Designing a minibinder against a phage terminase small subunit

A surface rich in lysine and arginine poses a mixed chemical problem: these side chains end in positive charges that favor water, yet their long, flexible stems are largely hydrocarbon. A binder must accommodate both. The site here is such a surface, mostly helical, on the P27 family phage terminase small subunit from Peptoniphilus.

Target sequence: MEKKKDEKAYKRDINRMMKQVGTYNKSFEITINTFAKLLYDYQETLAMFEKTGGNVVISHTNKNGSTNIIKNPLYQSIEKMRADIITYARELGLTPAGLKKLNQELQEEKESPLDSILEKLQ

Starting 82-residue minibinder: SKAEMRRLSSMATGSLADVIEAKEEAAEVEDDDKREDILENRRFNKSVVKSSAKKLLSVARREGSEEHIAIARSALKELRRQ

All structures and binding effects described are computational estimates that experiments would have to confirm. Each mutant is built on, and compared with, the best design so far, called the incumbent. Substitutions always belong to the binder.

Q: What do R7Y in helix 1 and V48L in helix 2 do together?

A: They are predicted to weaken binding greatly. In the incumbent, Arg7 rests against target Leu106, and Val48 grazes target Lys19. The mutant has no reliable modelled placement, so its contacts are unknown and neither substitution can be singled out.

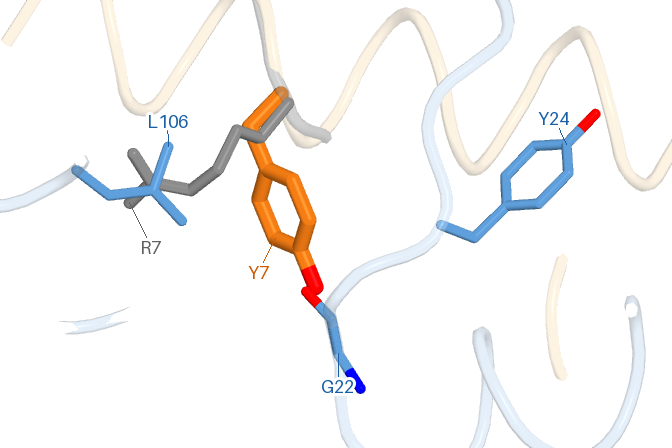
R7Y overlaid on the incumbent's pose near target Gly22, Tyr24 and Leu106, with the old side chain gray, the new one orange and target residues blue. Dashes in these pictures mark polar contacts in a single prediction; the text goes by what most predictions agree on, which may be fewer bonds.

Q: How does F44M, in helix 2, fare?

A: Predicted binding is much weaker. Binder Phe44 lies against target Arg16, Lys19 and Gln20, whereas methionine yields no convincing complex. A broad, rigid ring probably covers the stems of these residues better than a flexible chain can.

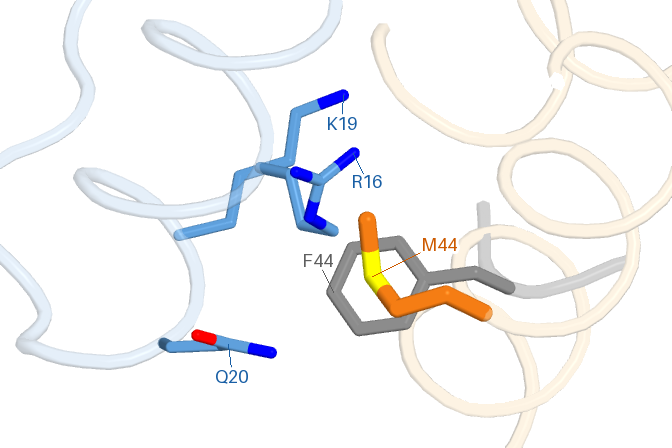
F44M beside target Arg16, Lys19 and Gln20.

Q: What follows from N41Y in helix 2?

A: It is expected to reduce affinity. Binder Asn41 sits against target Arg12, but the mutant docks differently, with Tyr41 against target Arg82 and Ala83. In this background, the larger side chain apparently does not reinforce the original arrangement.

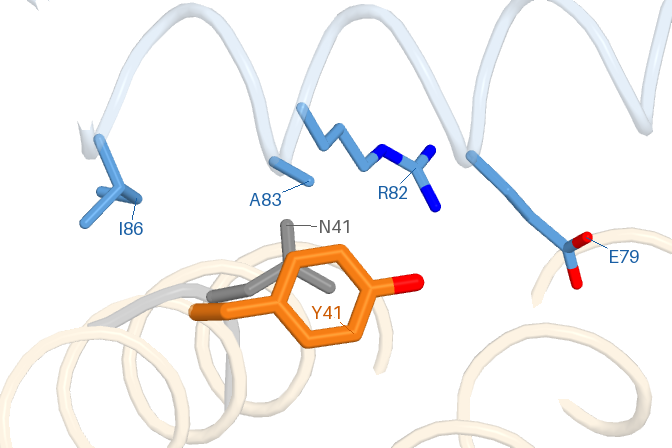
N41Y near target Arg82 and Ala83, with the old binder overlaid on the new pose.

Q: What happens with T13E and S15Q, both in helix 1?

A: The pair is predicted to weaken binding. Binder Thr13 brushes target Lys26, while Glu13 finds no lasting partner. Gln15 keeps the hydrogen bond that Ser15 makes to target Lys19 and adds packing there. However, the binder shifts, bringing its Asp33 against target Lys3 and breaking the hydrogen bond from its Ser10 to the target's Lys26 backbone. That loss may outweigh the gains.

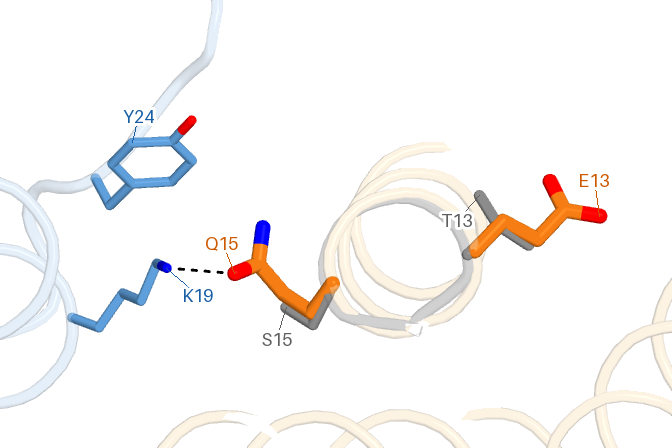
S15Q and T13E with target Lys19 and Tyr24, the old binder overlaid on the new pose.

Q: What is the effect of D33V in helix 2?

A: It is predicted to be very harmful. Binder Asp33 only skims target Met1, yet the valine mutant cannot be placed with confidence. So faint a contact does not explain the result.

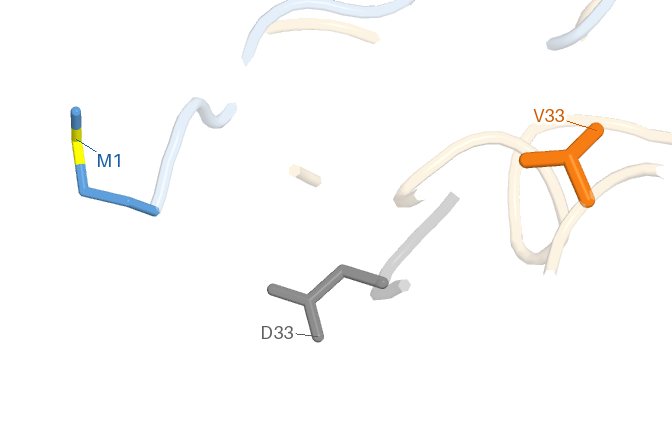
D33V overlaid on the incumbent's pose near target Met1.

Q: How does the charge reversal K34D, in helix 2, turn out?

A: It is predicted to strengthen binding, and this mutant becomes the incumbent. Binder Lys34 forms a salt bridge with target Asp6, whereas Asp34 just reaches target Lys3. Since a salt bridge is given up, the benefit plausibly comes from a better overall charge match with this basic surface.

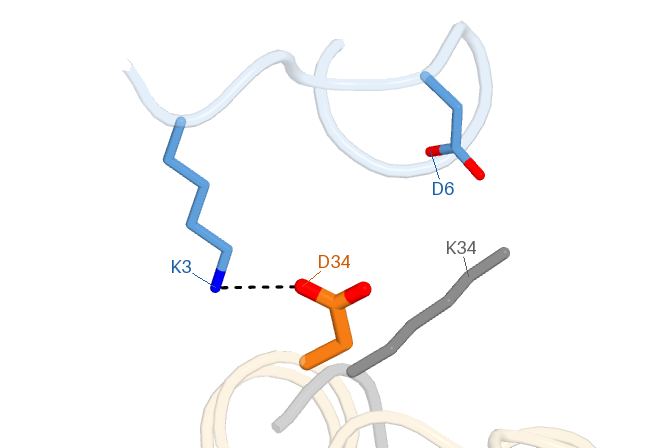
K34D with target Lys3 and Asp6.

Q: What comes of combining D37E and N41Y in helix 2?

A: The combination is expected to enhance affinity, and both substitutions join K34D in the incumbent. Binder Asp37 has no lasting contact, but the longer Glu37 forms salt bridges with target Arg12 and Arg16, despite approaching the target's negative Asp13. Where Asn41 meets target Arg12, Tyr41 spreads across target Arg12, Asn15 and Arg16 and hydrogen-bonds to Asn15. Elsewhere, binder Asp31 gains a salt bridge with target Lys3, and binder Arg7 nears the similarly charged target Lys110.

N41Y alone is predicted to be harmful in the starting design, so context matters. Glu37, Asp34 or both may hold the helix where the ring fits.

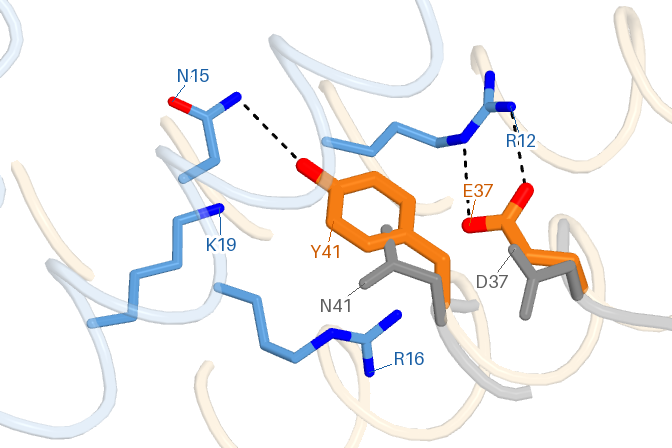
N41Y and D37E with target Arg12, Asn15, Arg16 and Lys19.

Q: What do T13Q in helix 1 and D31Q in the loop do?

A: Predicted binding is far weaker. The incumbent's Thr13 lightly touches target Lys26 and its Asp31 pairs with target Lys3, while the mutant has no dependable pose. Losing that salt bridge is one possible cause, but the paired substitutions cannot establish it.

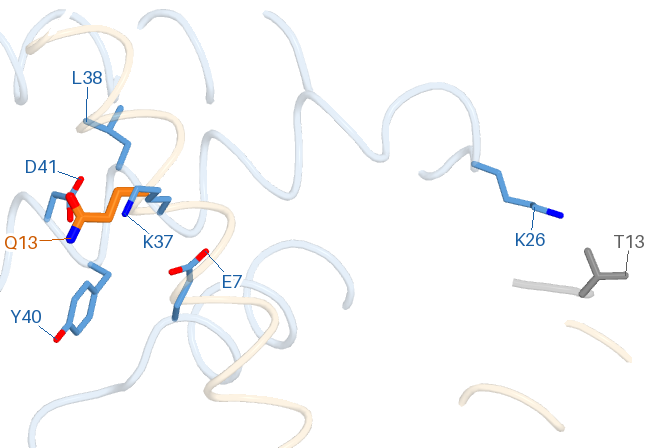
T13Q overlaid on the incumbent's pose, with target residues including Lys26, Lys37 and Tyr40.

Q: How does S15R in helix 1 affect the design?

A: It is expected to reduce affinity sharply. Binder Ser15 hydrogen-bonds to target Lys19, and no credible complex emerges with arginine. A bulky, positive side chain probably crowds and repels that lysine.

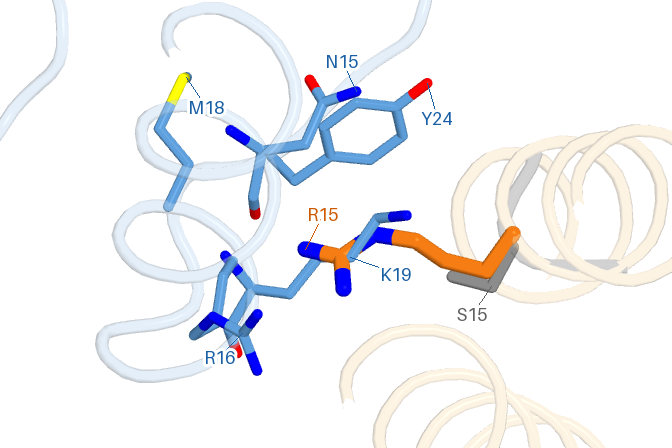
S15R overlaid on the incumbent's pose near target Asn15, Lys19 and Tyr24.

Q: What about D18M, also in helix 1?

A: This is predicted to weaken binding substantially. Binder Asp18 forms a salt bridge with target Lys19. Met18 instead nestles against target Asn15, Lys19 and Tyr24, while binder Tyr41 loses its packing against target Arg16. Added nonpolar contact seems a poor exchange for balancing the lysine's charge.

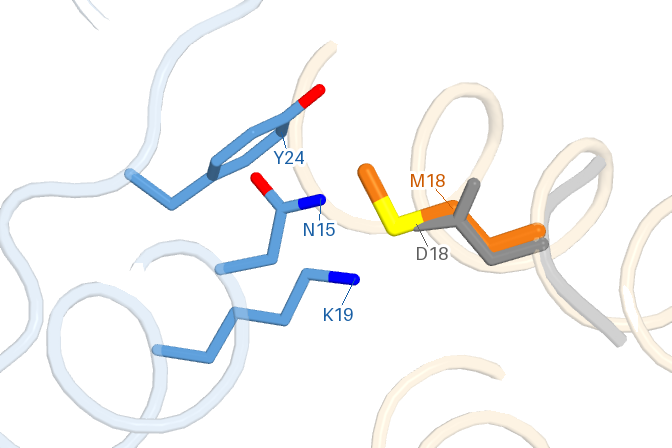
D18M with target Asn15, Lys19 and Tyr24.

Q: What results from Y41Q and F44S in helix 2?

A: Together they are predicted to be very harmful. The incumbent's Tyr41 and Phe44 cover the target helix from Arg12 to Gln20, and with smaller polar replacements the binder's position is uncertain. Lost aromatic packing is the likely cause, though each substitution's share is unknown.

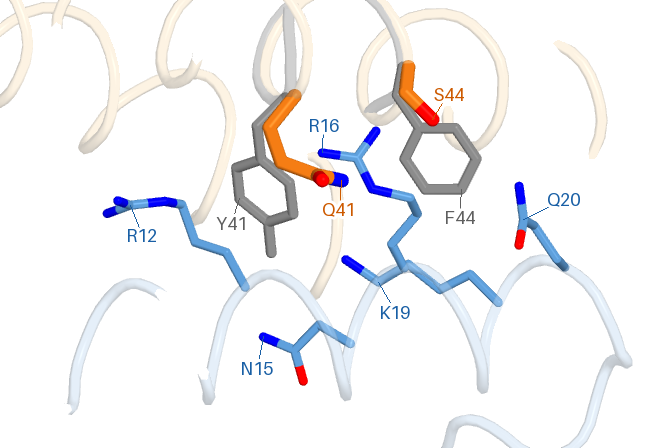
Y41Q and F44S overlaid on the incumbent's pose along target Arg12, Asn15, Arg16, Lys19 and Gln20.

Q: How do E37D and N45S, in helix 2, compare with the incumbent?

A: Predicted binding is weaker. Binder Asp37 loses the salt bridges that Glu37 makes with target Arg12 and Arg16, while Ser45 preserves Asn45's hydrogen bond to target Lys19. Binder Tyr41 gains a hydrogen bond to that lysine, and binder Arg7 no longer sits near target Lys110. The shorter reach at position 37 is the likeliest explanation, although N45S may contribute.

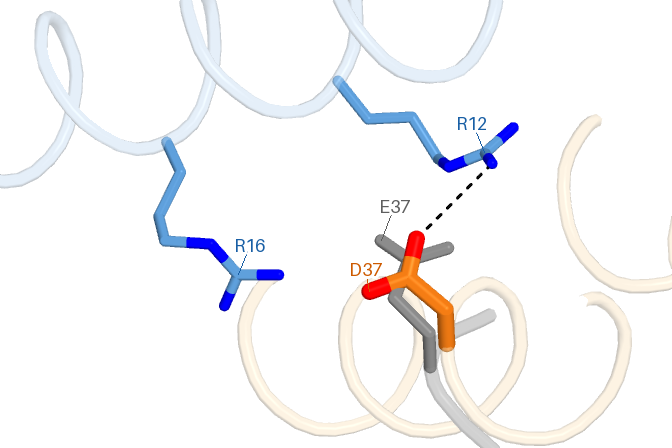
E37D with target Arg12 and Arg16.

Q: What does D31S do in the loop?

A: It is predicted to be harmless, but brings no clear gain and is not kept. Binder Ser31 gives up Asp31's salt bridge with target Lys3 and makes no stable contact, while binder Arg7 again loses its proximity to target Lys110. The bridge appears dispensable, so its loss alone is unlikely to explain the T13Q and D31Q result.

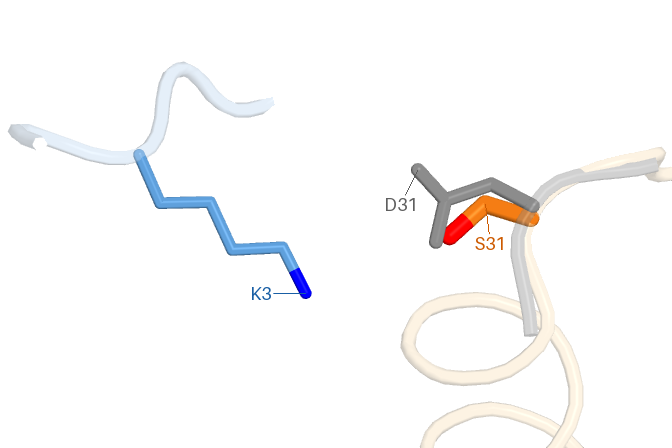
D31S with target Lys3.

Q: What happens when S10Q in helix 1 accompanies F44A in helix 2?

A: The pair is expected to reduce affinity greatly. Binder Gln10 leans on target Asn25 in place of Ser10's hydrogen bond to the target's Lys26 backbone. Ala44 keeps none of Phe44's packing against target Arg16, Lys19 and Gln20, and binder Tyr41 comes off target Arg16. This agrees with F44M in suggesting that the ring matters, but S10Q may add to the cost.

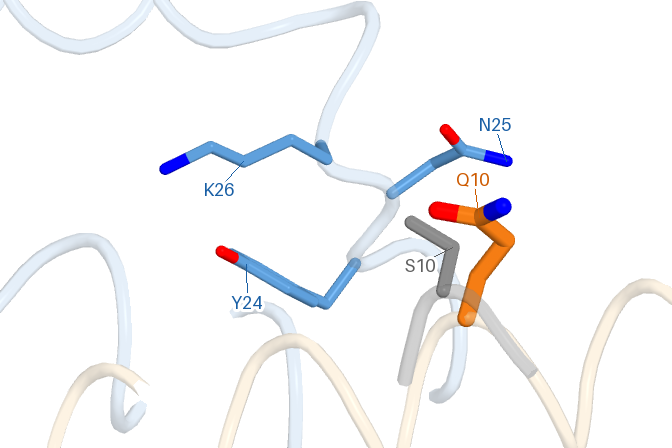
S10Q with target Tyr24, Asn25 and Lys26.

Q: How does D33A in helix 2 fare?

A: Predicted binding is essentially unchanged, and the incumbent stays. Binder Asp33 now grazes target Lys3, and Ala33 has no persistent contact. The charge seems unnecessary here, so the D33V result may reflect valine's branched shape, which suits helices poorly, or the earlier background.

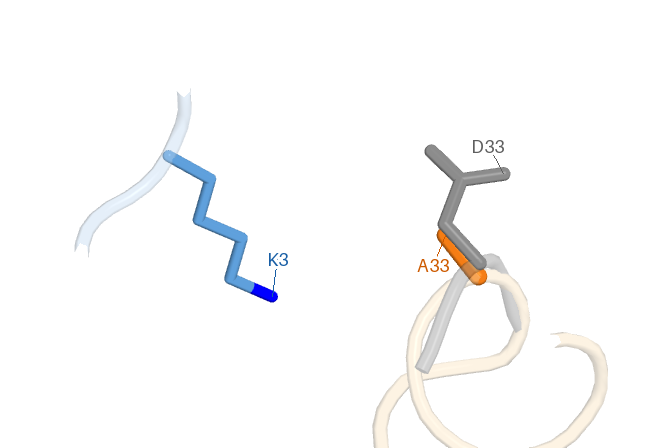
D33A with target Lys3.

Q: What is the effect of A3D in helix 1 with D31R in the loop?

A: They are predicted to weaken binding severely. Binder Ala3 lies at the edge of target Glu109 and Asp31 pairs with target Lys3, but the mutant gives no trustworthy pose. Each substitution would put like charges together, which may cost more than simply removing a salt bridge.

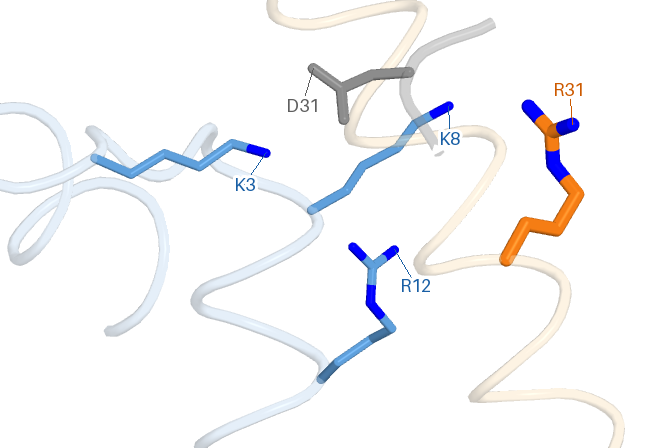
D31R overlaid on the incumbent's pose near target Lys3, Lys8 and Arg12.

Q: What follows from D18S in helix 1 and Y41R in helix 2?

A: Predicted binding is much weaker. The binder loses an acid that pairs with target Lys19 and a ring that covers target Arg12, Asn15 and Arg16, and it cannot be reliably positioned. Arg41 would also face positive neighbors, so either substitution could be responsible.

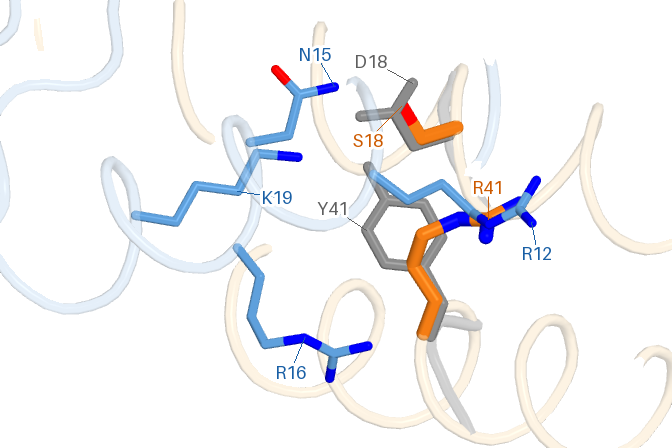
Y41R and D18S overlaid on the incumbent's pose near target Arg12, Asn15, Arg16 and Lys19.

Q: What does E37I do in helix 2?

A: It is expected to reduce affinity by a wide margin. Isoleucine cannot reproduce Glu37's salt bridges with target Arg12 and Arg16, and no well-defined complex is modelled. This lone substitution supports the inference that the incumbent depends on an acid here.

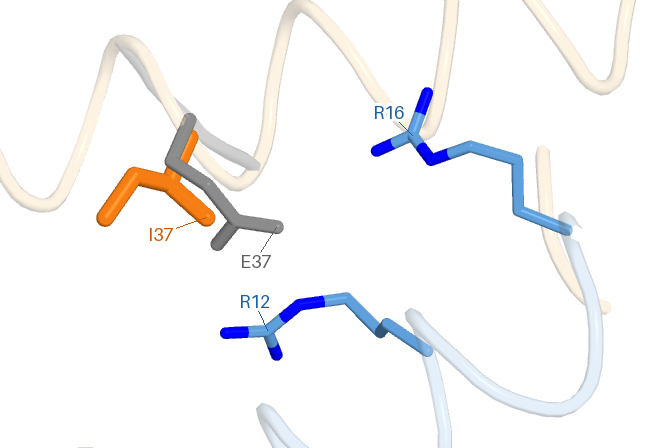
E37I overlaid on the incumbent's pose near target Arg12 and Arg16.

Q: How do G14P in helix 1 and E37G in helix 2 turn out?

A: They are predicted to be highly harmful. Binder Gly14 makes glancing contact with target Lys19 and Tyr24, Glu37 bridges target Arg12 and Arg16, and the mutant's placement is unresolved. Besides removing the acid, these substitutions may destabilize the helices, since proline disrupts backbone hydrogen bonding and glycine adds flexibility.

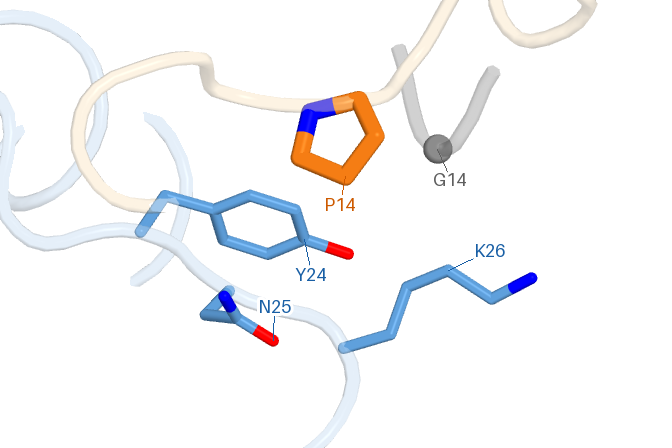
G14P overlaid on the incumbent's pose near target Tyr24, Asn25 and Lys26.

The best design overall carries K34D, D37E and N41Y. Its predicted binding is far stronger than the starting design's, and its interface is modelled with confidence.

Final sequence: SKAEMRRLSSMATGSLADVIEAKEEAAEVEDDDDREEILEYRRFNKSVVKSSAKKLLSVARREGSEEHIAIARSALKELRRQ

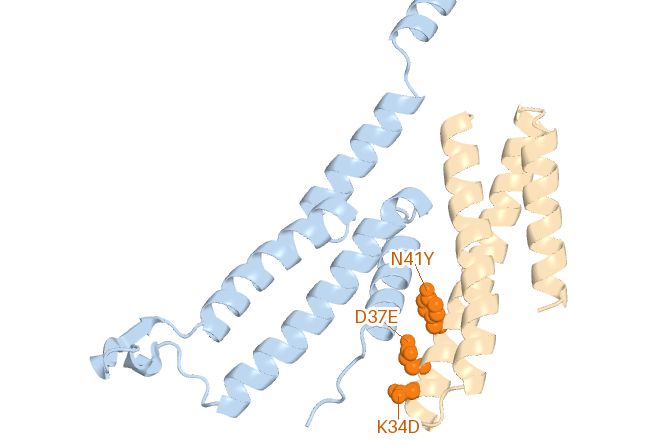
The final complex, with the target pale blue, the binder pale orange and the side chains changed by K34D, D37E and N41Y as orange spheres.

The predictions favor a binder that meets the target's basic helix with acids for the charged tips and aromatic rings for the stems. On binder helix 2, that means a glutamate at 37, long enough to reach target Arg12 and Arg16, a tyrosine at 41 when Glu37 and Asp34 accompany it, and a phenylalanine at 44 across target Arg16, Lys19 and Gln20. Aspartate is preferred to lysine at 34, and in the final model it forms a salt bridge with target Lys3.

Around target Lys19, the predictions favor an acid at binder position 18 and a small hydrogen-bonding residue at 15, with binder Met11, Asn45 and Val48 completing the enclosure. Binder Ser10 hydrogen-bonds to the target's Lys26 backbone, and binder Glu25 and Ile38 engage target Arg12, though no mutant isolates their contributions. Binder positions 31 and 33 tolerate serine and alanine respectively, but not every replacement.

The predictions argue against adding positive charge opposite the target's lysines and arginines, replacing the aromatic rings, trading the central acids for hydrophobic side chains, and probably introducing residues that strain the helices.